# Fitting a nanobody to the charged and nonpolar surface of a DUF503 protein

The site on this target, a DUF503 domain-containing protein from the candidate phyla of Bacteria, posed a problem of mixed chemistry. Its largely helical surface set positively charged arginines beside leucine, valine and phenylalanine. Covering nonpolar groups is generally favorable, but stripping water from a charge carries a cost.

Target sequence: MRVATARITLRLPQTSSLKDKRRILKSLIARVKHEFNVSISEVDELDNRRMAVLGVAFVSNDGQLNQRVIHRLVALIGHDPEILVEDSQSEVF

Starting nanobody (VHH) sequence: QVQLVESGGGLVQPGGSLRLSCAASGIILVTNDVGWYRQAPGKQRELVARSEIPYKINYADSVKGRFTISRDNDKSTVYLQMNSLKPEDTAVYYCNIEYYNPRSGRLEDSWGQGTQVTVSS

None of these binders was made or assayed, and every structure and outcome was computed. Residues are numbered sequentially along each chain, without an antibody numbering scheme. Each variant was built on the best design so far, called the template.

In the starting model, binder Asp33 and Glu98 each formed salt bridges with target Arg68 and Arg72. The binder's first two binding loops, CDR1 and CDR2, lay along the target helix bearing His71, Leu76 and His79, while CDR3 reached target Phe36, Leu65 and Val69.

## Around the arginine pair

The first variant carried glutamate in place of Asp33, asparagine in place of Tyr100 and threonine in place of Pro102. Benchmarked against the template, it ranked far lower for predicted binding. Asp33 had paired with both target arginines, Tyr100 had covered target Phe36 and Val69, and Pro102 had met target Glu35 and Phe36. No reliable pose emerged, so altered charge geometry and lost nonpolar surface both remained possible causes.

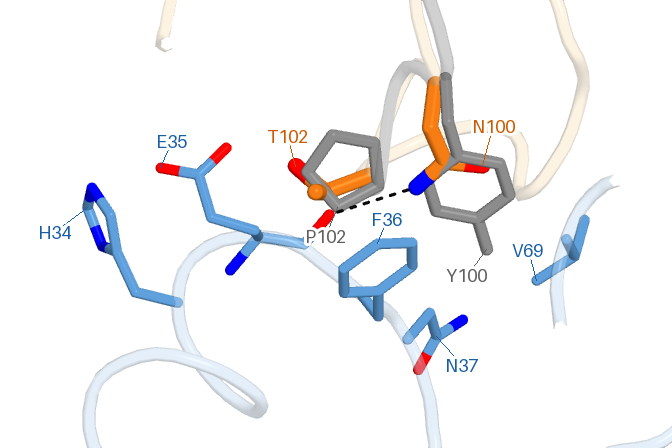
Asparagine in place of Tyr100 and threonine in place of Pro102 near target Glu35, Phe36 and Val69, with old side chains gray, new ones orange and target residues blue. In every panel, a dashed line is a polar contact in that particular model; some don't hold up in repeat predictions, and the text doesn't count them.

For serine in place of Arg50 with asparagine in place of Leu107, the short version was much worse predicted binding. Arg50 had made no consistent contact, whereas Leu107 had rested against target Leu65, Arg68 and Arg72. Leucine can pack against an arginine's hydrocarbon stem, a role that a polar amide probably filled poorly. The variant's placement was uncertain, however, and an indirect role for Arg50 could not be excluded.

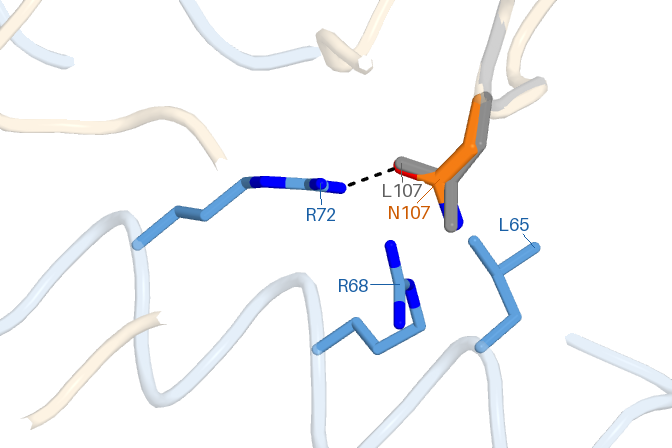
Asparagine in place of Leu107, beside target Leu65, Arg68 and Arg72.

Alanine in place of Thr31 was classed as roughly neutral for predicted affinity and was not kept. Threonine had touched target Arg72 and Leu76, while alanine reached only Arg72. The hydroxyl and the extra packing apparently contributed little here.

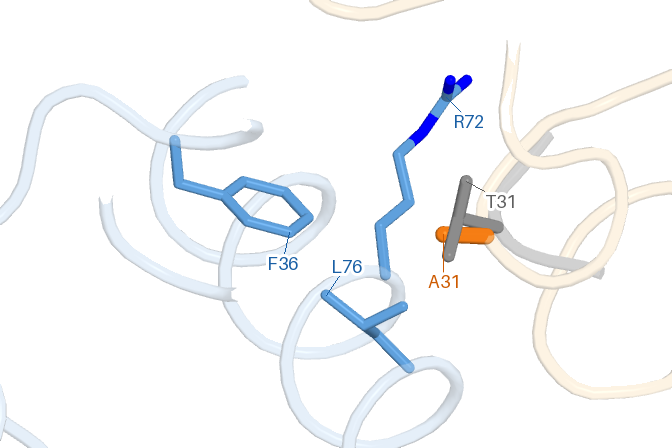
Alanine in place of Thr31, near target Phe36, Arg72 and Leu76.

Tyrosine in place of Asp33, with arginine in place of both Pro54 and Tyr100, was predicted to weaken affinity greatly. The original residues had engaged the target's arginine pair, its His71, and its Phe36 and Val69, respectively. New contacts could not be assigned, but removing an acid and adding two positive charges plausibly made the target arginines harder to approach.

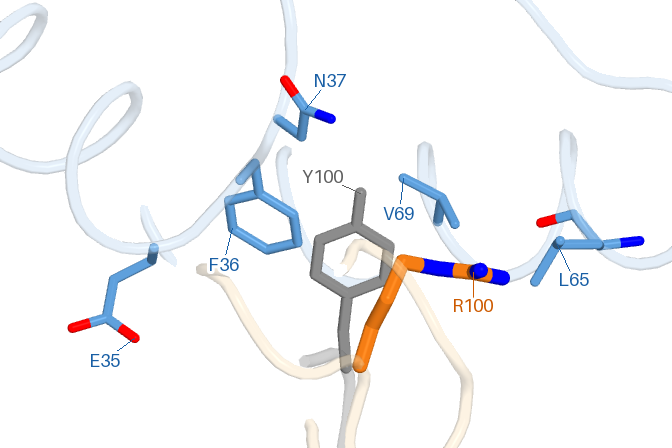
Arginine in place of Tyr100, overlaid on the template's pose near target Phe36, Leu65 and Val69.

With aspartate in place of Asn32, lysine in place of Glu98 and isoleucine in place of Tyr99, the binder fell far below the template in the predictions. Asn32 and Tyr99 had only grazed target Arg72, but Glu98 had bridged both arginines and made a backbone hydrogen bond with Arg72. Charge reversal was therefore the likeliest cause, although there was no dependable pose to inspect.

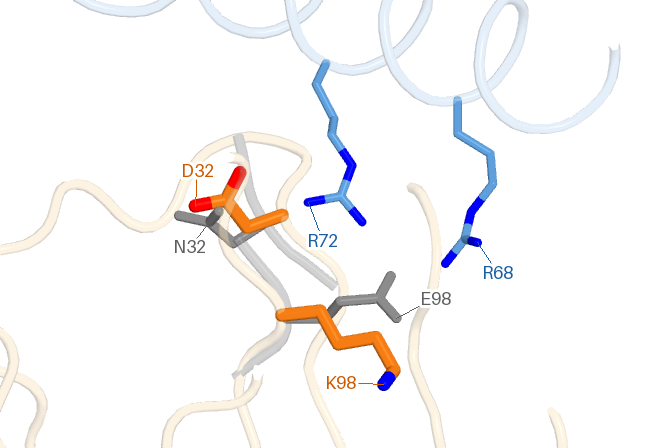
Lysine in place of Glu98 and aspartate in place of Asn32, overlaid on the template's pose beside target Arg68 and Arg72.

Another variant combined arginine in place of Asn32, phenylalanine in place of Glu98 and alanine in place of Gly105. Against the template, it ranked far lower for computed binding, and its position on the target was unresolved. Like Asn32, Gly105 had been marginal, just brushing target Leu65. Losing the Glu98 carboxylate again seemed the main difficulty, perhaps aggravated by the new positive charge.

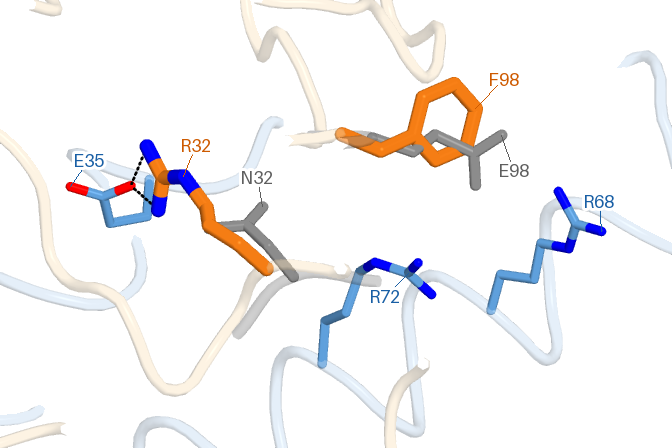
Phenylalanine in place of Glu98 and arginine in place of Asn32, with target Glu35, Arg68 and Arg72.

## CDR1, CDR3 and the surface around target Phe36

For isoleucine in place of both Val30 and Thr31, with aspartate in place of Lys56, the prediction was essentially unchanged binding. Binder position 30 still met target His79, and position 56 still lacked a steady partner. Ile31 kept target Leu76 and exchanged Arg72 for Phe36 and Ala75. The added bulk brought no evident net benefit, and the starting design remained the template.

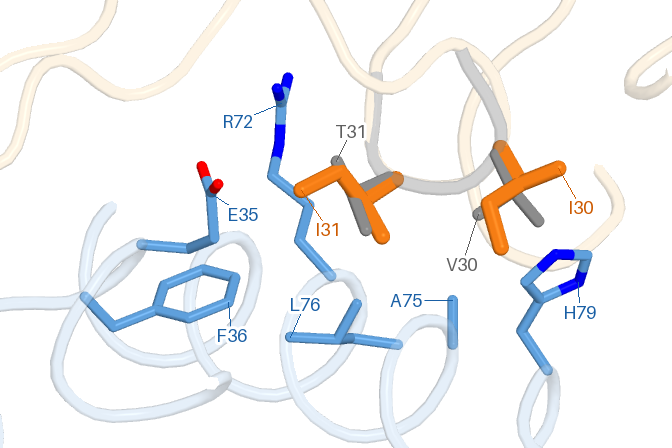
Isoleucine in place of Thr31 and Val30, near target Phe36, Ala75, Leu76 and His79.

Phenylalanine in place of Tyr100 with serine in place of Gly105 was classed as enhancing predicted affinity. The ring retained target Phe36 and Val69 and added Phe58 and Leu65, while Ser105 only skimmed Leu65, as glycine had. Without a hydroxyl to accommodate, the ring may have settled more fully into this nonpolar patch, though neither substitution was tried alone. Both entered the template.

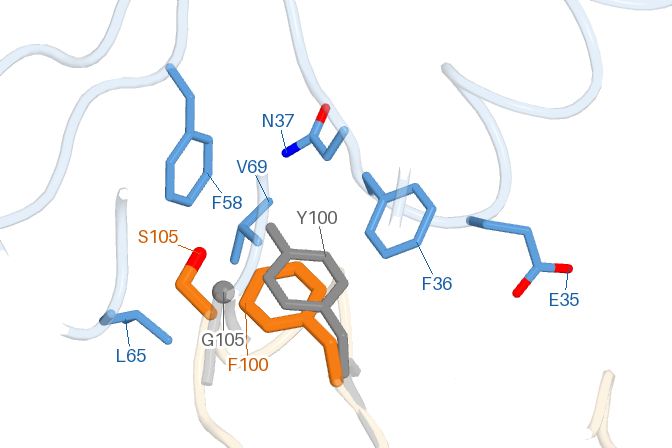
Phenylalanine in place of Tyr100 and serine in place of Gly105, with target Phe36, Phe58, Leu65 and Val69.

Isoleucine in place of Pro102 improved computed affinity for the target. It preserved the contacts with target Glu35 and Phe36 and also reached Asn37. That target asparagine gained packing from binder Phe100 and a hydrogen bond from binder Ser105 as well. Releasing proline's backbone constraint may have let CDR3 fit the target loop more closely, and the substitution was carried forward.

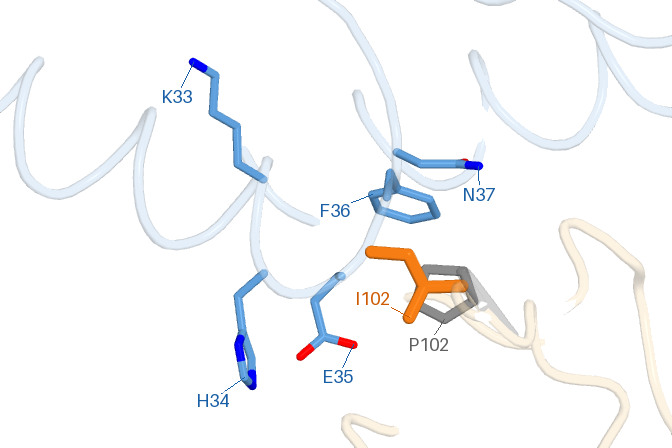
Isoleucine in place of Pro102, beside target Glu35, Phe36 and Asn37.

With valine in place of Ile28, serine in place of Asn32 and proline in place of Tyr55, the binder was predicted to outperform the template. Val28 kept target Glu35 but gave up Leu76, which binder Val30 picked up, and binder Phe100 lost target Leu65. Ser32 stayed at the fringe of target Arg72, and position 55 had no stable contact before or after. These shifts did not explain the gain. All three substitutions joined the template.

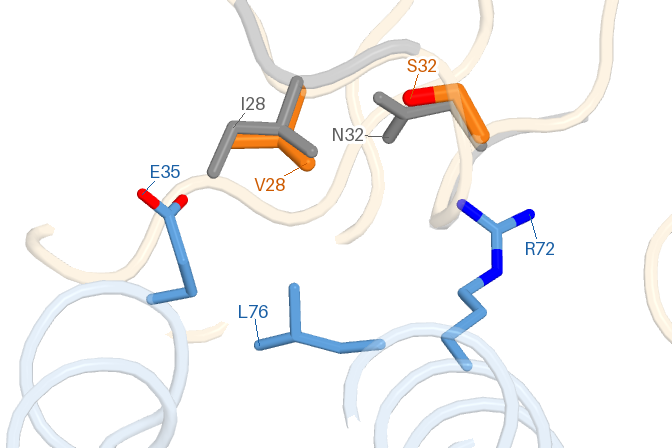
Valine in place of Ile28 and serine in place of Asn32, with target Glu35, Arg72 and Leu76.

## Along the target helix from Leu65 to His79

The next variant had alanine in place of Val30, serine in place of Thr31 and phenylalanine in place of Leu107. Compared with the template, it ranked far lower for predicted binding. Both shortened residues lost target Leu76, and position 31 also lost target Phe36, which it touched in this template. Phe107 added target Val69 and binder Val28 regained Leu76, but binder Asp33 lost its bridge to target Arg68 and Phe100 left target Phe58. Thinner CDR1 packing and crowding in CDR3 could both have contributed.

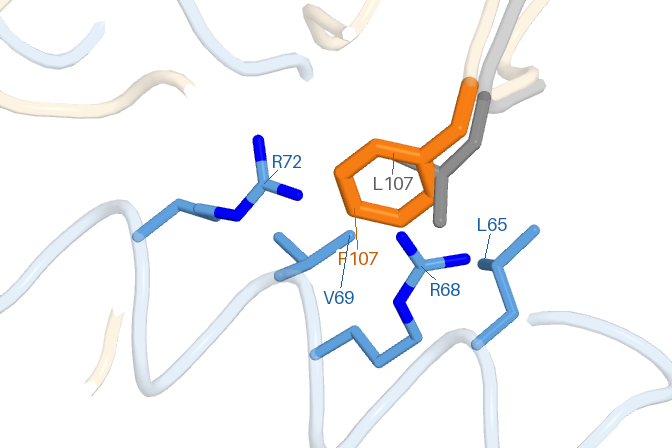
Phenylalanine in place of Leu107, against target Leu65, Arg68, Val69 and Arg72.

For phenylalanine in place of Tyr99 with aspartate in place of Leu107, the expectation was, in short, much worse binding. Tyr99 had scarcely met the target, so suspicion fell on the loss of leucine's packing against target Leu65 and both arginines. No trustworthy pose was obtained, but nearby positive charges apparently did not make this a good position for an acid.

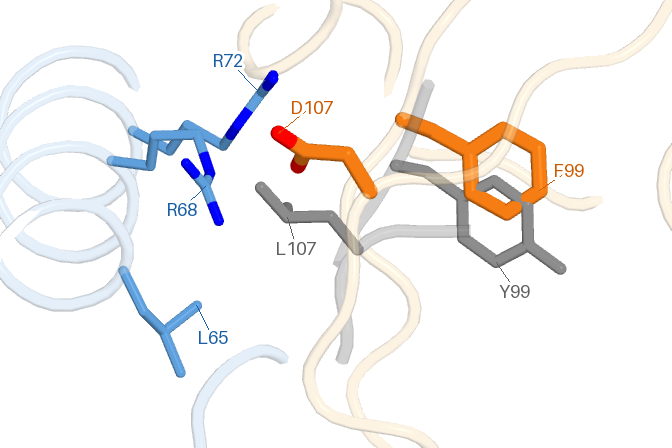
Aspartate in place of Leu107 and phenylalanine in place of Tyr99, near target Leu65, Arg68 and Arg72.

Histidine in place of Tyr99, tryptophan in place of Phe100 and phenylalanine in place of Leu107 were together classed as reducing predicted affinity. His99 remained peripheral, Trp100 added target Leu65 and hydrogen-bonded to target Asn37, and Phe107 added target Val69. Yet binder Asp33 lost its bridge to target Arg68. That loss occurred in both Phe107 variants, suggesting that the ring disturbed the neighboring charge pair.

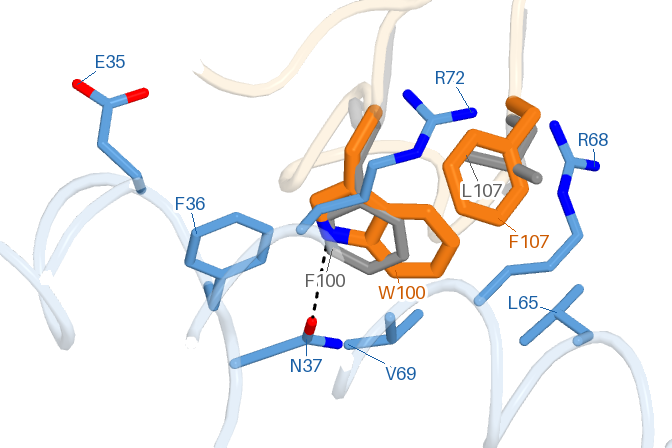
Tryptophan in place of Phe100 and phenylalanine in place of Leu107, with target Phe36, Asn37, Leu65, Arg68 and Val69.

Tryptophan in place of Phe100, on its own, weakened modelled affinity. The indole kept target Phe36 and Val69 and gained Leu65, but lost Asn37 and Phe58. The patch seemed to suit the size and shape of a plain phenyl ring better.

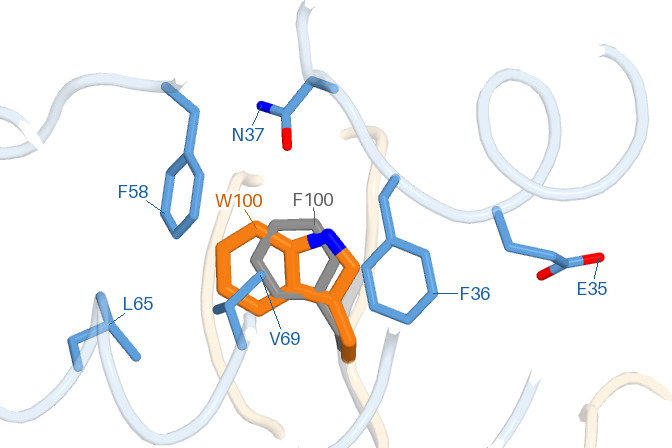
Tryptophan in place of Phe100, among target Phe36, Asn37, Phe58, Leu65 and Val69.

With glutamate in place of Asp33, methionine in place of Ile53 and proline in place of Tyr99, the binder was predicted to underperform the template by a wide margin. Glu33 bridged target Arg68 but no longer Arg72, while Met53 kept target Arg72 and added Ala75. Pro99 made little contact, but its neighbor Phe100 lost target Asn37 and Phe58. The longer acid may have misplaced its charge, or proline may have distorted CDR3.

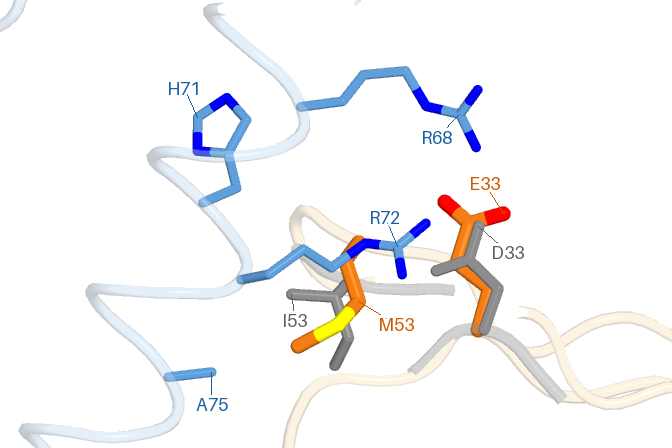
Methionine in place of Ile53 and glutamate in place of Asp33, near target Arg68, Arg72 and Ala75.

A variant with isoleucine in place of Val30, leucine in place of Thr31 and serine in place of Leu107 ranked far below the template for predicted binding. Val30 had covered target Leu76 and His79, and Thr31 target Phe36, Arg72 and Leu76, but their replacements could not be placed reliably. Since larger residues had been tolerated there earlier, losing Leu107's packing on target Leu65 and the arginines was the more probable cause.

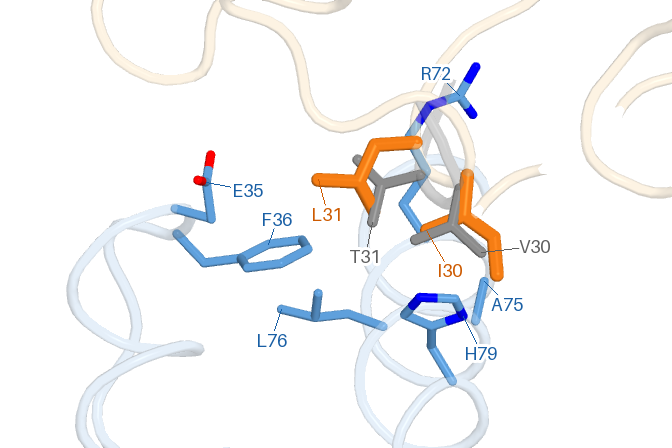
Leucine in place of Thr31 and isoleucine in place of Val30, near target Phe36, Arg72, Leu76 and His79.

## The interface as a whole

The best design differed from the start by Val28, Ser32, Pro55, Phe100, Ile102 and Ser105. It ranked far higher for predicted binding, and its interface was modelled with confidence.

Final sequence: QVQLVESGGGLVQPGGSLRLSCAASGIVLVTSDVGWYRQAPGKQRELVARSEIPPKINYADSVKGRFTISRDNDKSTVYLQMNSLKPEDTAVYYCNIEYFNIRSSRLEDSWGQGTQVTVSS

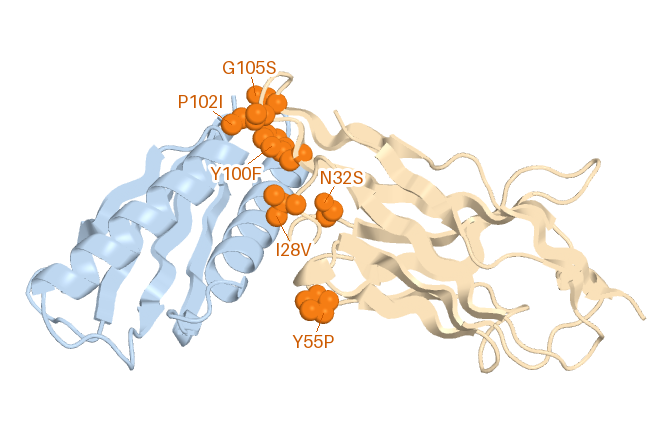
The final complex, with the target pale blue, the binder pale orange and the side chains that differ from the start as orange spheres.

The predictions favored a binder with Asp33 and Glu98 pairing with both target arginines, and Leu107 packed alongside. They also favored Phe100 against target Phe36, Phe58 and Val69, and Ile102 along target residues 35 to 37, with Ser105 hydrogen-bonding to target Asn37. Binder Val30 and Thr31 covered target Leu76 and allowed some variation.

The predictions disfavored tryptophan at binder position 100. They also disfavored variants that removed either acid, lengthened Asp33, put asparagine or arginine at 100, or made 107 polar, charged or aromatic, although those lessons came from combined substitutions. Overall, they favored intact salt bridges flanked by closely fitting nonpolar side chains of moderate size.